Client: The target is a CpXC domain-containing protein from Eubacteriales, perhaps one domain of it, and the binder is an antibody Fv. What does the binding site look like? Here are the starting sequences.

Target: MCKNCGQIHFYDRFRSTLQYSHEISKIRGLVDCGDMVVESGTIPLEEVRGEIRGYFRHEVRCTICGQRFAVWLDTSDGSGGLSPLN

Starting design: VH: QVQLVQSGGEVKKPGASVKVSCKASGYGATLGGISWVRQAPGQGLEWMGWIDADSGDTNYEQKFQGRVTMTTDTSTGTAYMELRSLTSDDTAVYYCARIPIRDDGSPIRLGMFVWGQGTTVTVSS VL: DIQLTQSPDSLAVSLGERATINCKSSQSLFDSDLGKNLLAWYQQKPGQPPKLLIYWASTRKSGVPDRFSGSGSGTDFTLTISSLQAEDVAVYYCQQAYSDLWTFGGGTKVDIK

The predicted pose of the binder on its target:
């Protein structure tokens, strides 16, 4: 596991929007410094801030090892998570 | 957000040395790889070299080899660039910039993603 | 050393019009293992540090407006601003990440006509 990927924790569900916000902030920091890149997202990653309401999904890739991740939250039903992608 | 904060501007006499610091702060505040770039007044960007913050390995542009020393202090998240034997030609703004770096210490060949605010060094008699 | 030659040195473009900046490399920047051209573009506004816009010749850094695009391959590269805005007045630099010794182009100043 590369050092970028070691910072990523997996979730079947977030306990709160705060937990989602903390994880998305970690991913944003990695993207800002080029350690990850965004491959797709429902909105630009830098626009996920303030009131967390709606559906968000981002797919990112580690530039060091190529591992992909999905992070998502749907505040309408409380679903969400963070998982590796093949 | 990741930020690089550099030390303040300096005025030096010819023959002196300058040591500029570059501290990582904010989320993702590891140094990774640090590149140093300078810009003389009214001129373009000049790459000076880079350092792997974890290993301390450096790669200097030939023009600066022998005059520059790049170091890091991982306990404080700070990189340093020391330039010795200054002349008036060294008057410039000096920037640090973070680059992504592989586990083996080599830079990922993308570019310089986060830049410090710059440190003005003026060399005058 | 890999030399990068930018053209023009300066250009003036009316608001809302297209600005085109060229960068020519003394050797190919194409990395066959990555399938990418290892060329980056930066924007520098007066009194500010450079800001990365494009890497791998055509990939926009997250947060960079869609009006900025990069194209080209091998030795010939282009930065295009599709609809120039007032905040786009700056100097633009290309930079190669192909060799162990990174180099910049000489810069292209973009002004409003």
């Amino acid at each position: 596991m590369c050092k970028n990927c070691g910072q990523i924790h997996f979730y079947d569900r977030f306990r709160s929007t705060l937990q989602y916000s903390h994880e998305i902030s970690k991913i944003r920091g990695l993207v800002d410094c080029g350690d990850m890149v965004v491959e797709s997202g429902t909105i630009p990653l830098e626009e996920v801030r303030g009131e967390i309401r709606g559906y968000f999904r981002h797919e990112v890739r580690c530039t060091i090892c190529g591992q992909r991740f999905a992070v998502w939250l749907d505040t309408s039903d409380g679903s969400g998570g963070l998982s590796p992608l093949n | 957000q990741v930020q690089l904060v550099q030390s303040g501007g300096e005025v030096k006499k010819p023959g002196a040395s300058v040591k500029v610091s570059c501290k990582a702060s904010g989320y993702g505040a590891t140094l990774g790889g640090i590149s140093w770039v300078r810009q003389a007044p009214g001129q373009g960007l000049e790459w000076m070299g880079w350092i792997d913050a974890d290993s301390g390995d450096t790669n200097y542009e030939q023009k600066f080899q022998g005059r520059v020393t790049m170091t890091t202090d991982t306990s404080t998240g700070t990189a340093y660039m020391e330039l010795r034997s200054l002349t008036s030609d060294d008057t410039a703004v000096y920037y640090c910039a973070r680059i992504p770096i592989r586990d083996d210490g080599s830079p990922i060949r993308l570019g310089m993603f986060v830049w410090g605010q710059g440190t003005t060094v003026t060399v005058s008699s | 050393d890999i030399q990068l030659t930018q053209s023009p040195d300066s250009l003036a473009v009316s608001l809302g019009e297209r600005a085109t900046i060229n960068c020519k490399s003394s050797q190919s920047l194409f990395d066959s293992d990555l399938g990418k051209n290892l060329l980056a573009w930066y924007q520098q506004k007066p009194g500010q540090p450079p800001k990365l816009l494009i890497y791998w010749a055509s990939t926009r850094k997250s947060g960079v407006p869609d009006r900025f695009s990069g194209s080209g391959s091998g030795t010939d590269f282009t930065l295009t601003i599709s609809s120039l805005q007032a905040e786009d007045v700056a100097v633009y630099y290309c930079q190669q990440a192909y060799s162990d010794l990174w180099t910049f182009g000489g810069g292209t100043k973009v002004d409003i006509k």

Consultant: The site is mixed. Target C33, G34 and D35 form its centre, with V37 and E46 to one side and T63 and I64 to another. Target K3 and K26 add positive charge. Numbering here simply runs along each chain.

Heavy-chain CDR-H3 covers most of this. R98 pairs with D35 and also meets C33; P100 and F113 lie over G34, F113 reaching C33 as well, next to V114. I108 touches I64 and L110 touches T63. Elsewhere, heavy-chain D54 forms a salt bridge with K3 and Y27 meets K26. On the light-chain, Y55 touches V37, while S62 and G63 hydrogen-bond to E46.

None of this is measured: the structures and the binding outcomes alike are computed predictions.

Client: Take heavy-chain P100->Y first. P100 is a compact CDR-H3 residue resting against target G34. What does a large aromatic ring do there?

Consultant: This replacement is predicted to impair binding, so the starting design remains the parent. The model settles on no reliable placement for Y100, so its new contacts can't be read. A plausible reason is size: tyrosine is much bulkier than proline, and the old contact is with a small glycine.

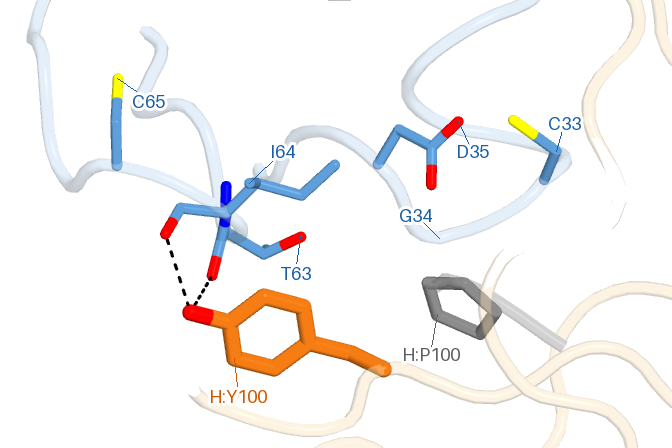
Heavy-chain P100->Y near target C33, G34, D35, T63, I64 and C65, with the old side chain in gray, the new one in orange and the target's residues in blue. In every panel, a dashed line is a polar contact in that particular model; the description keeps to bonds found in a majority of the models.

Client: Next, heavy-chain F113->S. F113 sits late in CDR-H3, with its ring against target C33 and G34.

Consultant: The model expects this design to be less likely to bind than the parent, which stays unchanged. The position of S113 is too uncertain to describe. Serine is small and polar, so it probably gives up most of the apolar surface that phenylalanine offers.

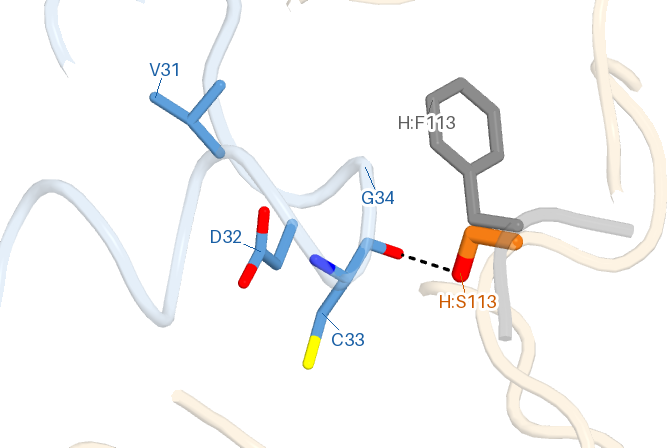
Heavy-chain F113->S beside target V31, D32, C33 and G34.

Client: What about heavy-chain L110->F? L110 is also in CDR-H3 and touches target T63.

Consultant: Computed binding goes down, and L110 stays. No dependable arrangement emerges for F110. Both residues are apolar, so polarity is not the issue; the larger, rigid ring may simply suit this spot less well.

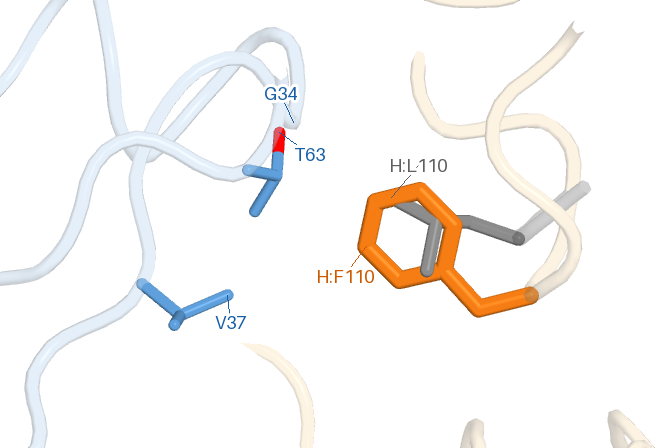
Heavy-chain L110->F near target G34, V37 and T63.

Client: Heavy-chain I108->E changes the character of the loop more sharply. I108 meets target I64, one apolar side chain against another.

Consultant: It is predicted to be harmful, and the parent keeps I108. The contacts of E108 can't be trusted, but glutamate brings a negative charge to a place where isoleucine faces an apolar partner. Burying that charge without a partner is likely to be costly.

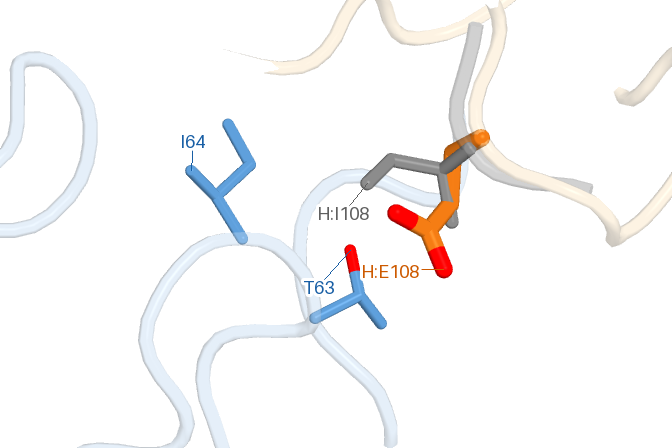
Heavy-chain I108->E laid onto the earlier design's pose, near target T63 and I64.

Client: Now heavy-chain R98->W. In the parent, R98 forms a salt bridge with target D35, rests against C33 and hydrogen-bonds to the backbone of C33 through its side chain.

Consultant: By the model, this design is less likely to bind, so R98 is kept. W98 has no well-defined predicted contacts. Tryptophan is large enough to cover surface, but it carries no positive charge to answer D35, which is the likeliest loss.

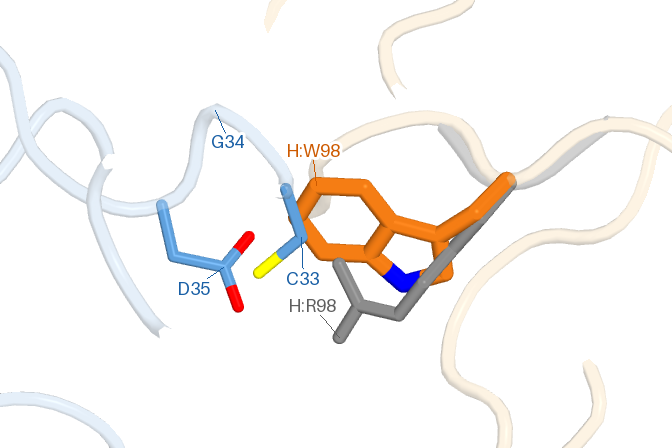
Heavy-chain R98->W laid onto the earlier design's pose, near target C33, G34 and D35.

Client: Let's turn to the light-chain with S62->M. S62 is in CDR-L2, and its contact is a hydrogen bond to target E46.

Consultant: This replacement is predicted to improve binding, and M62 is carried forward in the new parent. The hydrogen bond gives way to broad contact with R28, V31, D32, L45 and E46. Neighbouring light-chain K61 also gains a salt bridge with D32. The longer, apolar methionine probably covers surface that serine is too short to reach.

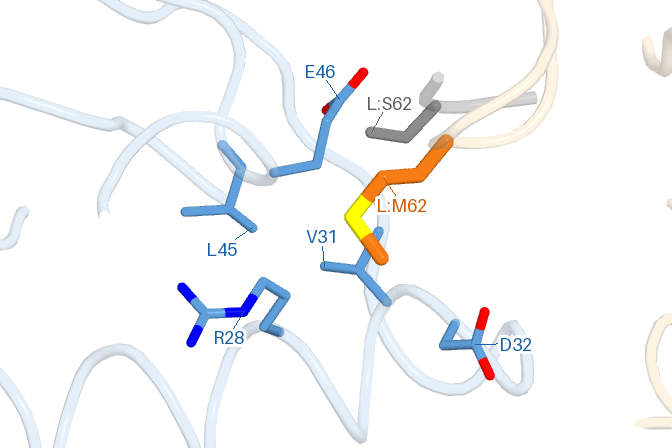
Light-chain S62->M among target R28, V31, D32, L45 and E46.

Client: With M62 in the parent, consider heavy-chain R98->Y. R98 still has its salt bridge with target D35. Could a tyrosine, aromatic but with a hydroxyl, serve instead?

Consultant: Computed binding goes down by a large margin, and the parent is unchanged. The model gives Y98 no reliable position. Tyrosine's hydroxyl is polar but uncharged, so it likely cannot replace a charge pair.

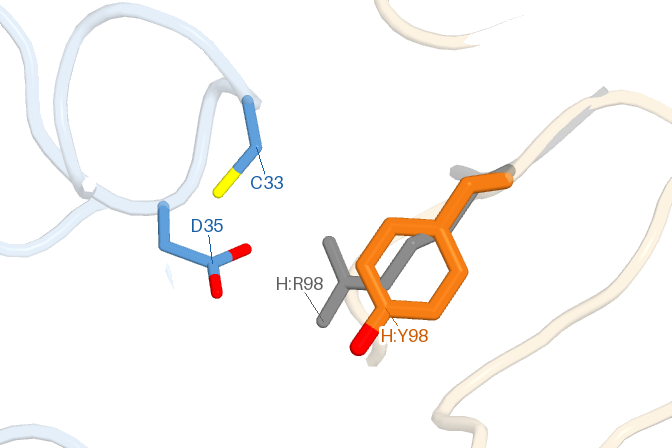
Heavy-chain R98->Y laid onto the earlier design's pose, near target C33 and D35.

Client: And heavy-chain R98->N, which is smaller and fully polar, in place of the same D35 salt bridge?

Consultant: It is predicted to be strongly harmful, so R98 remains. Again no trustworthy contacts can be assigned. Asparagine is shorter than arginine as well as neutral, and either difference could weaken the link to D35.

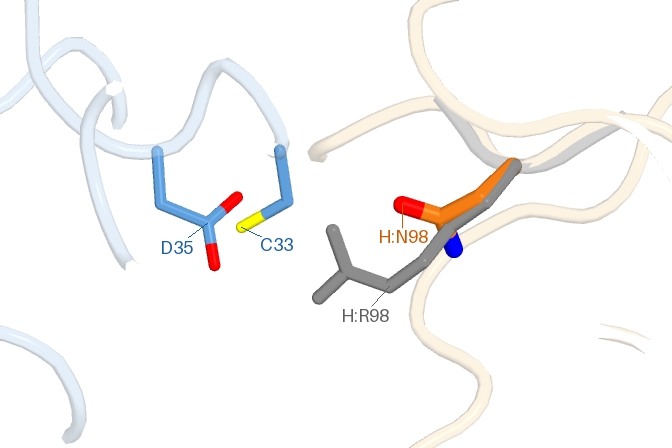
Heavy-chain R98->N laid onto the earlier design's pose, near target C33 and D35.

Client: Then heavy-chain R98->I, which puts an apolar, branched side chain opposite D35.

Consultant: This design is far less likely to bind, by the model, and is not carried forward. The placement of I98 is unresolved. The inference is the same: an uncharged side chain leaves D35 without its partner.

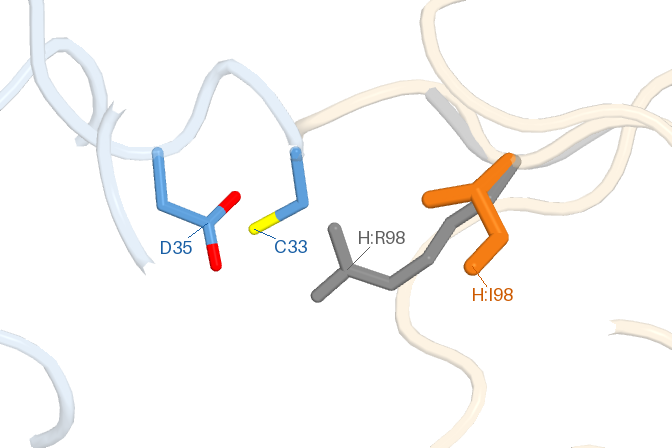
Heavy-chain R98->I laid onto the earlier design's pose, near target C33 and D35.

Client: Back to position 110, with heavy-chain L110->M. The leucine touches target T63; methionine is also apolar, but unbranched and more flexible.

Consultant: The replacement is predicted to be helpful, and the parent now carries M110 along with M62. M110 keeps the contact with T63, while light-chain K61 now also lies against D32. Methionine's flexibility may let it settle better here, though the contact changes are too small to prove it.

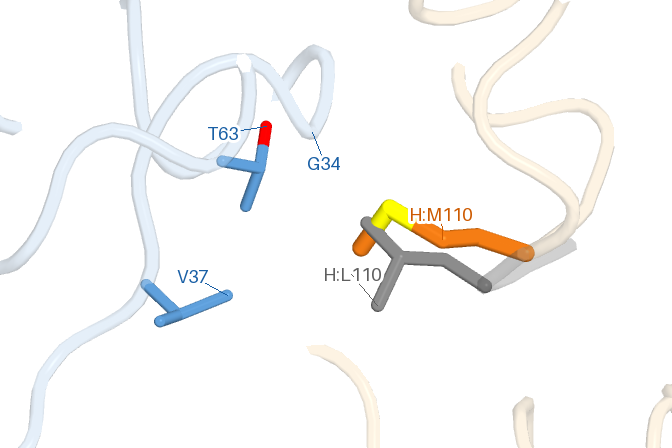
Heavy-chain L110->M near target G34, V37 and T63.

Client: How about heavy-chain D103->V? D103 is near the tip of CDR-H3 and makes only faint contact with target C2, K3 and I64.

Consultant: Computed binding falls, so D103 stays. V103 makes equally slight contact, now with I64 and C65. Losing a negative charge near K3 might contribute, but the contacts don't really explain the result.

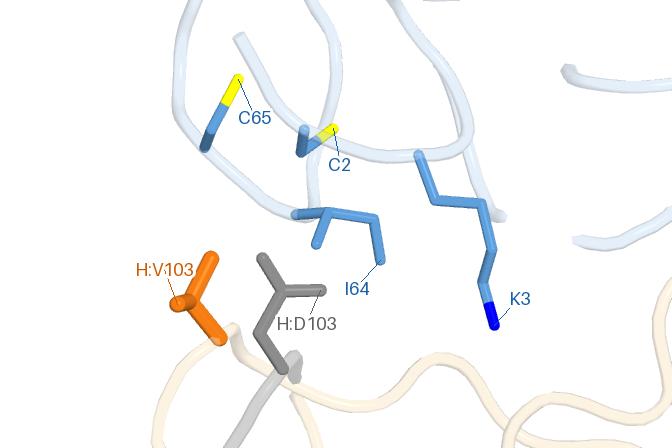
Heavy-chain D103->V near target C2, K3, I64 and C65.

Client: Does heavy-chain D103->L behave differently? It removes the same charge and the same faint contacts, but adds a longer apolar side chain.

Consultant: It is predicted to be harmless: binding comes out about level with the parent, which keeps D103. L103 rests more firmly against I64. That apolar contact may offset whatever the aspartate provides.

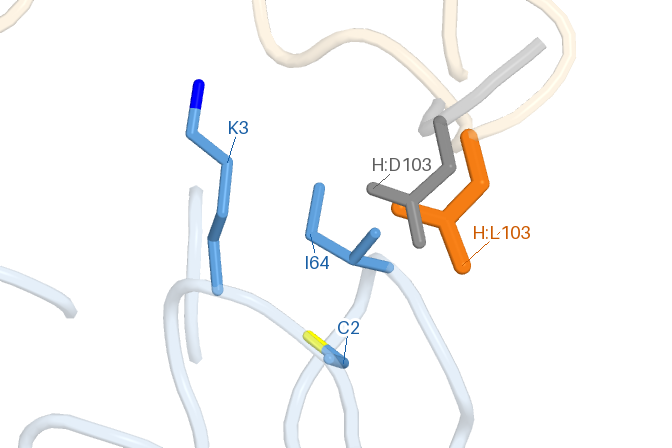
Heavy-chain D103->L near target C2, K3 and I64.

Client: On the light-chain, Y55->F only removes a hydroxyl. Y55 is a framework residue beside CDR-L2, in slight contact with target V37.

Consultant: Binding is predicted to improve, and F55 joins M62 and M110 in the parent. F55 makes a fuller contact with V37, although light-chain K61 loses a hydrogen bond to the backbone of D32. A ring without the polar hydroxyl likely suits an apolar valine better.

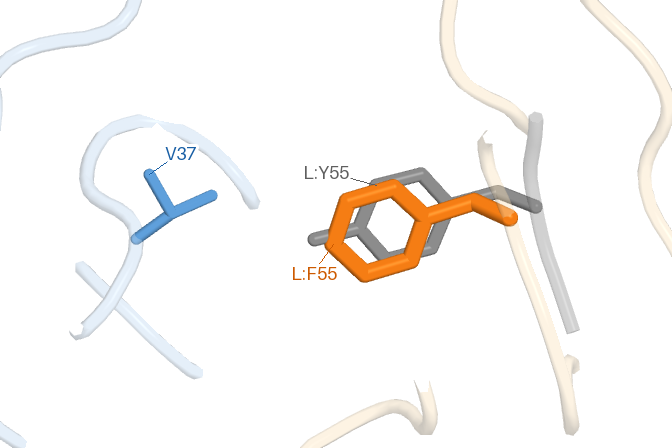
Light-chain Y55->F beside target V37.

Client: Next is heavy-chain I108->V, a trim of one carbon. In this parent, I108 touches both target T63 and I64.

Consultant: The model rates this design more likely to bind, so V108 is carried forward too. V108 keeps both contacts, while heavy-chain V2, near the start of the chain, loses its contact with C33. The slightly smaller side chain may fit more comfortably, but the listed contacts don't show why it should gain.

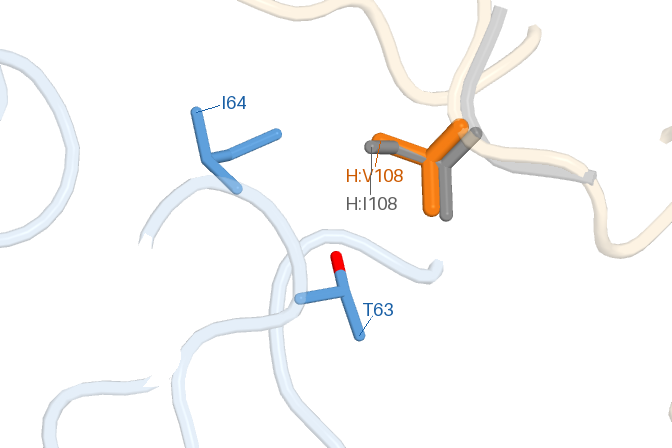
Heavy-chain I108->V near target T63 and I64.

Client: With those four replacements in the parent, try heavy-chain R98->L. R98 now rests against target C33 and keeps its salt bridge with D35.

Consultant: It is predicted to impair binding, and R98 is retained. L98 makes only a light contact with C33 and none with D35. Heavy-chain V2 returns to C33, but that apparently doesn't compensate for the lost charge pair.

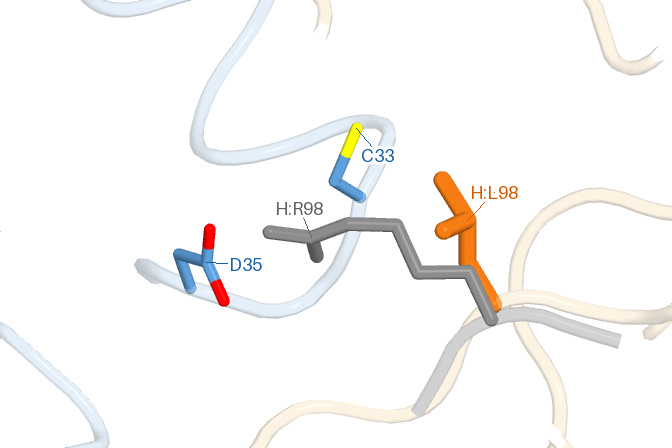
Heavy-chain R98->L near target C33 and D35.

Client: Heavy-chain F113->L is milder than the serine version. F113 touches target C33 and G34, and leucine is still apolar.

Consultant: Even so, the model expects weaker binding, and F113 stays. L113 keeps both contacts. Around it, V2 and A29 gain contacts with C33 and K3, and R98 gains a hydrogen bond to the backbone of C33, but D54 loses its salt bridge with K3 and V108 its contact with I64. The flat aromatic ring probably matters beyond being apolar, though these shifts blur the cause.

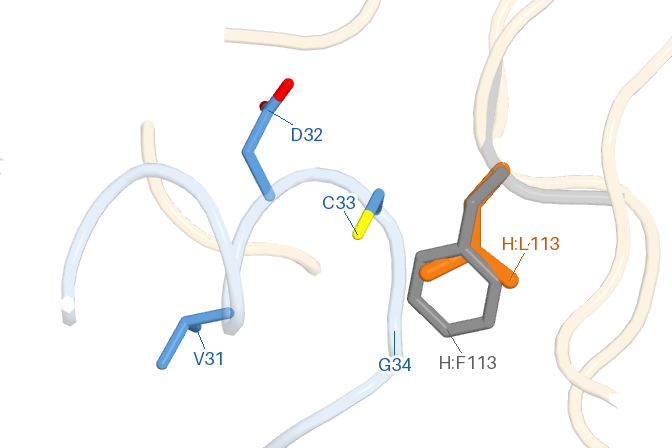
Heavy-chain F113->L near target V31, D32, C33 and G34.

Client: Consider heavy-chain D103->A, which cuts the side chain to a stub. D103 still only grazes target C2, K3 and I64.

Consultant: No real change is predicted, and the parent keeps D103. A103 grazes I64 alone, while R98 gains a hydrogen bond to the backbone of C33. With so little contact to lose, a neutral result is unsurprising.

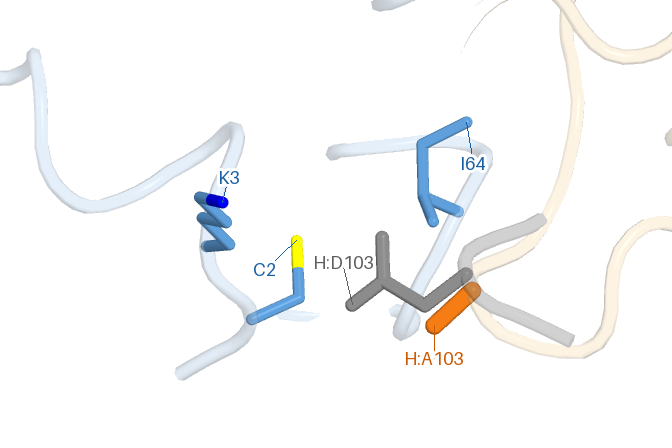
Heavy-chain D103->A near target C2, K3 and I64.

Client: Where does that leave the design?

Consultant: The best design combines light-chain S62->M + Y55->F with heavy-chain L110->M + I108->V. Against the start, it is predicted to be a far better binder.

Final design: VH: QVQLVQSGGEVKKPGASVKVSCKASGYGATLGGISWVRQAPGQGLEWMGWIDADSGDTNYEQKFQGRVTMTTDTSTGTAYMELRSLTSDDTAVYYCARIPIRDDGSPVRMGMFVWGQGTTVTVSS VL: DIQLTQSPDSLAVSLGERATINCKSSQSLFDSDLGKNLLAWYQQKPGQPPKLLIFWASTRKMGVPDRFSGSGSGTDFTLTISSLQAEDVAVYYCQQAYSDLWTFGGGTKVDIK

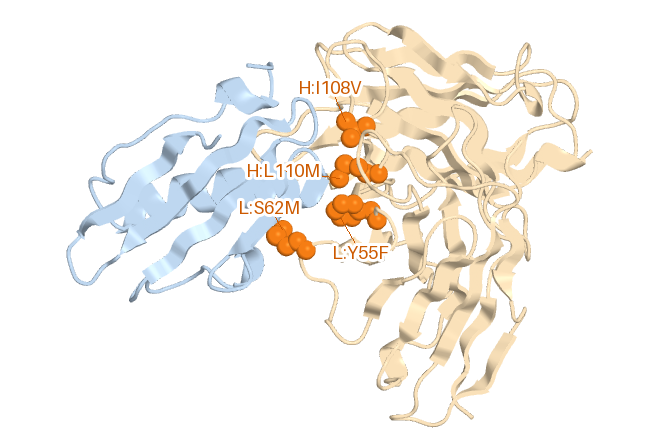
The whole final complex, with the target in pale blue, the binder in pale orange and the side chains that differ from the start as orange spheres.

Client: So what does this target want from a binder?

Consultant: The predictions favor a positive charge at heavy-chain 98, facing D35. Every replacement tried there, whether aromatic, polar or apolar, is predicted to be harmful, and all of them lack that charge.

At heavy-chain 113, they favor an aromatic ring over C33 and G34; serine and leucine both do worse. At 100, compact proline is preferred to tyrosine, the only alternative tried.

Near T63 and I64, modest apolar side chains do best: valine at 108 and methionine at 110. Avoid a negative charge at 108 and a bulky ring at 110. Position 103 is more forgiving, accepting leucine or alanine in place of aspartate, but valine is predicted to hurt for reasons that remain unclear.

On the light-chain, a long apolar side chain at 62 suits the surface from R28 to E46, and phenylalanine at 55 suits V37. K61 beside D32 and heavy-chain D54 beside K3 look like useful charge pairs, but neither residue is itself replaced, so their value remains an inference.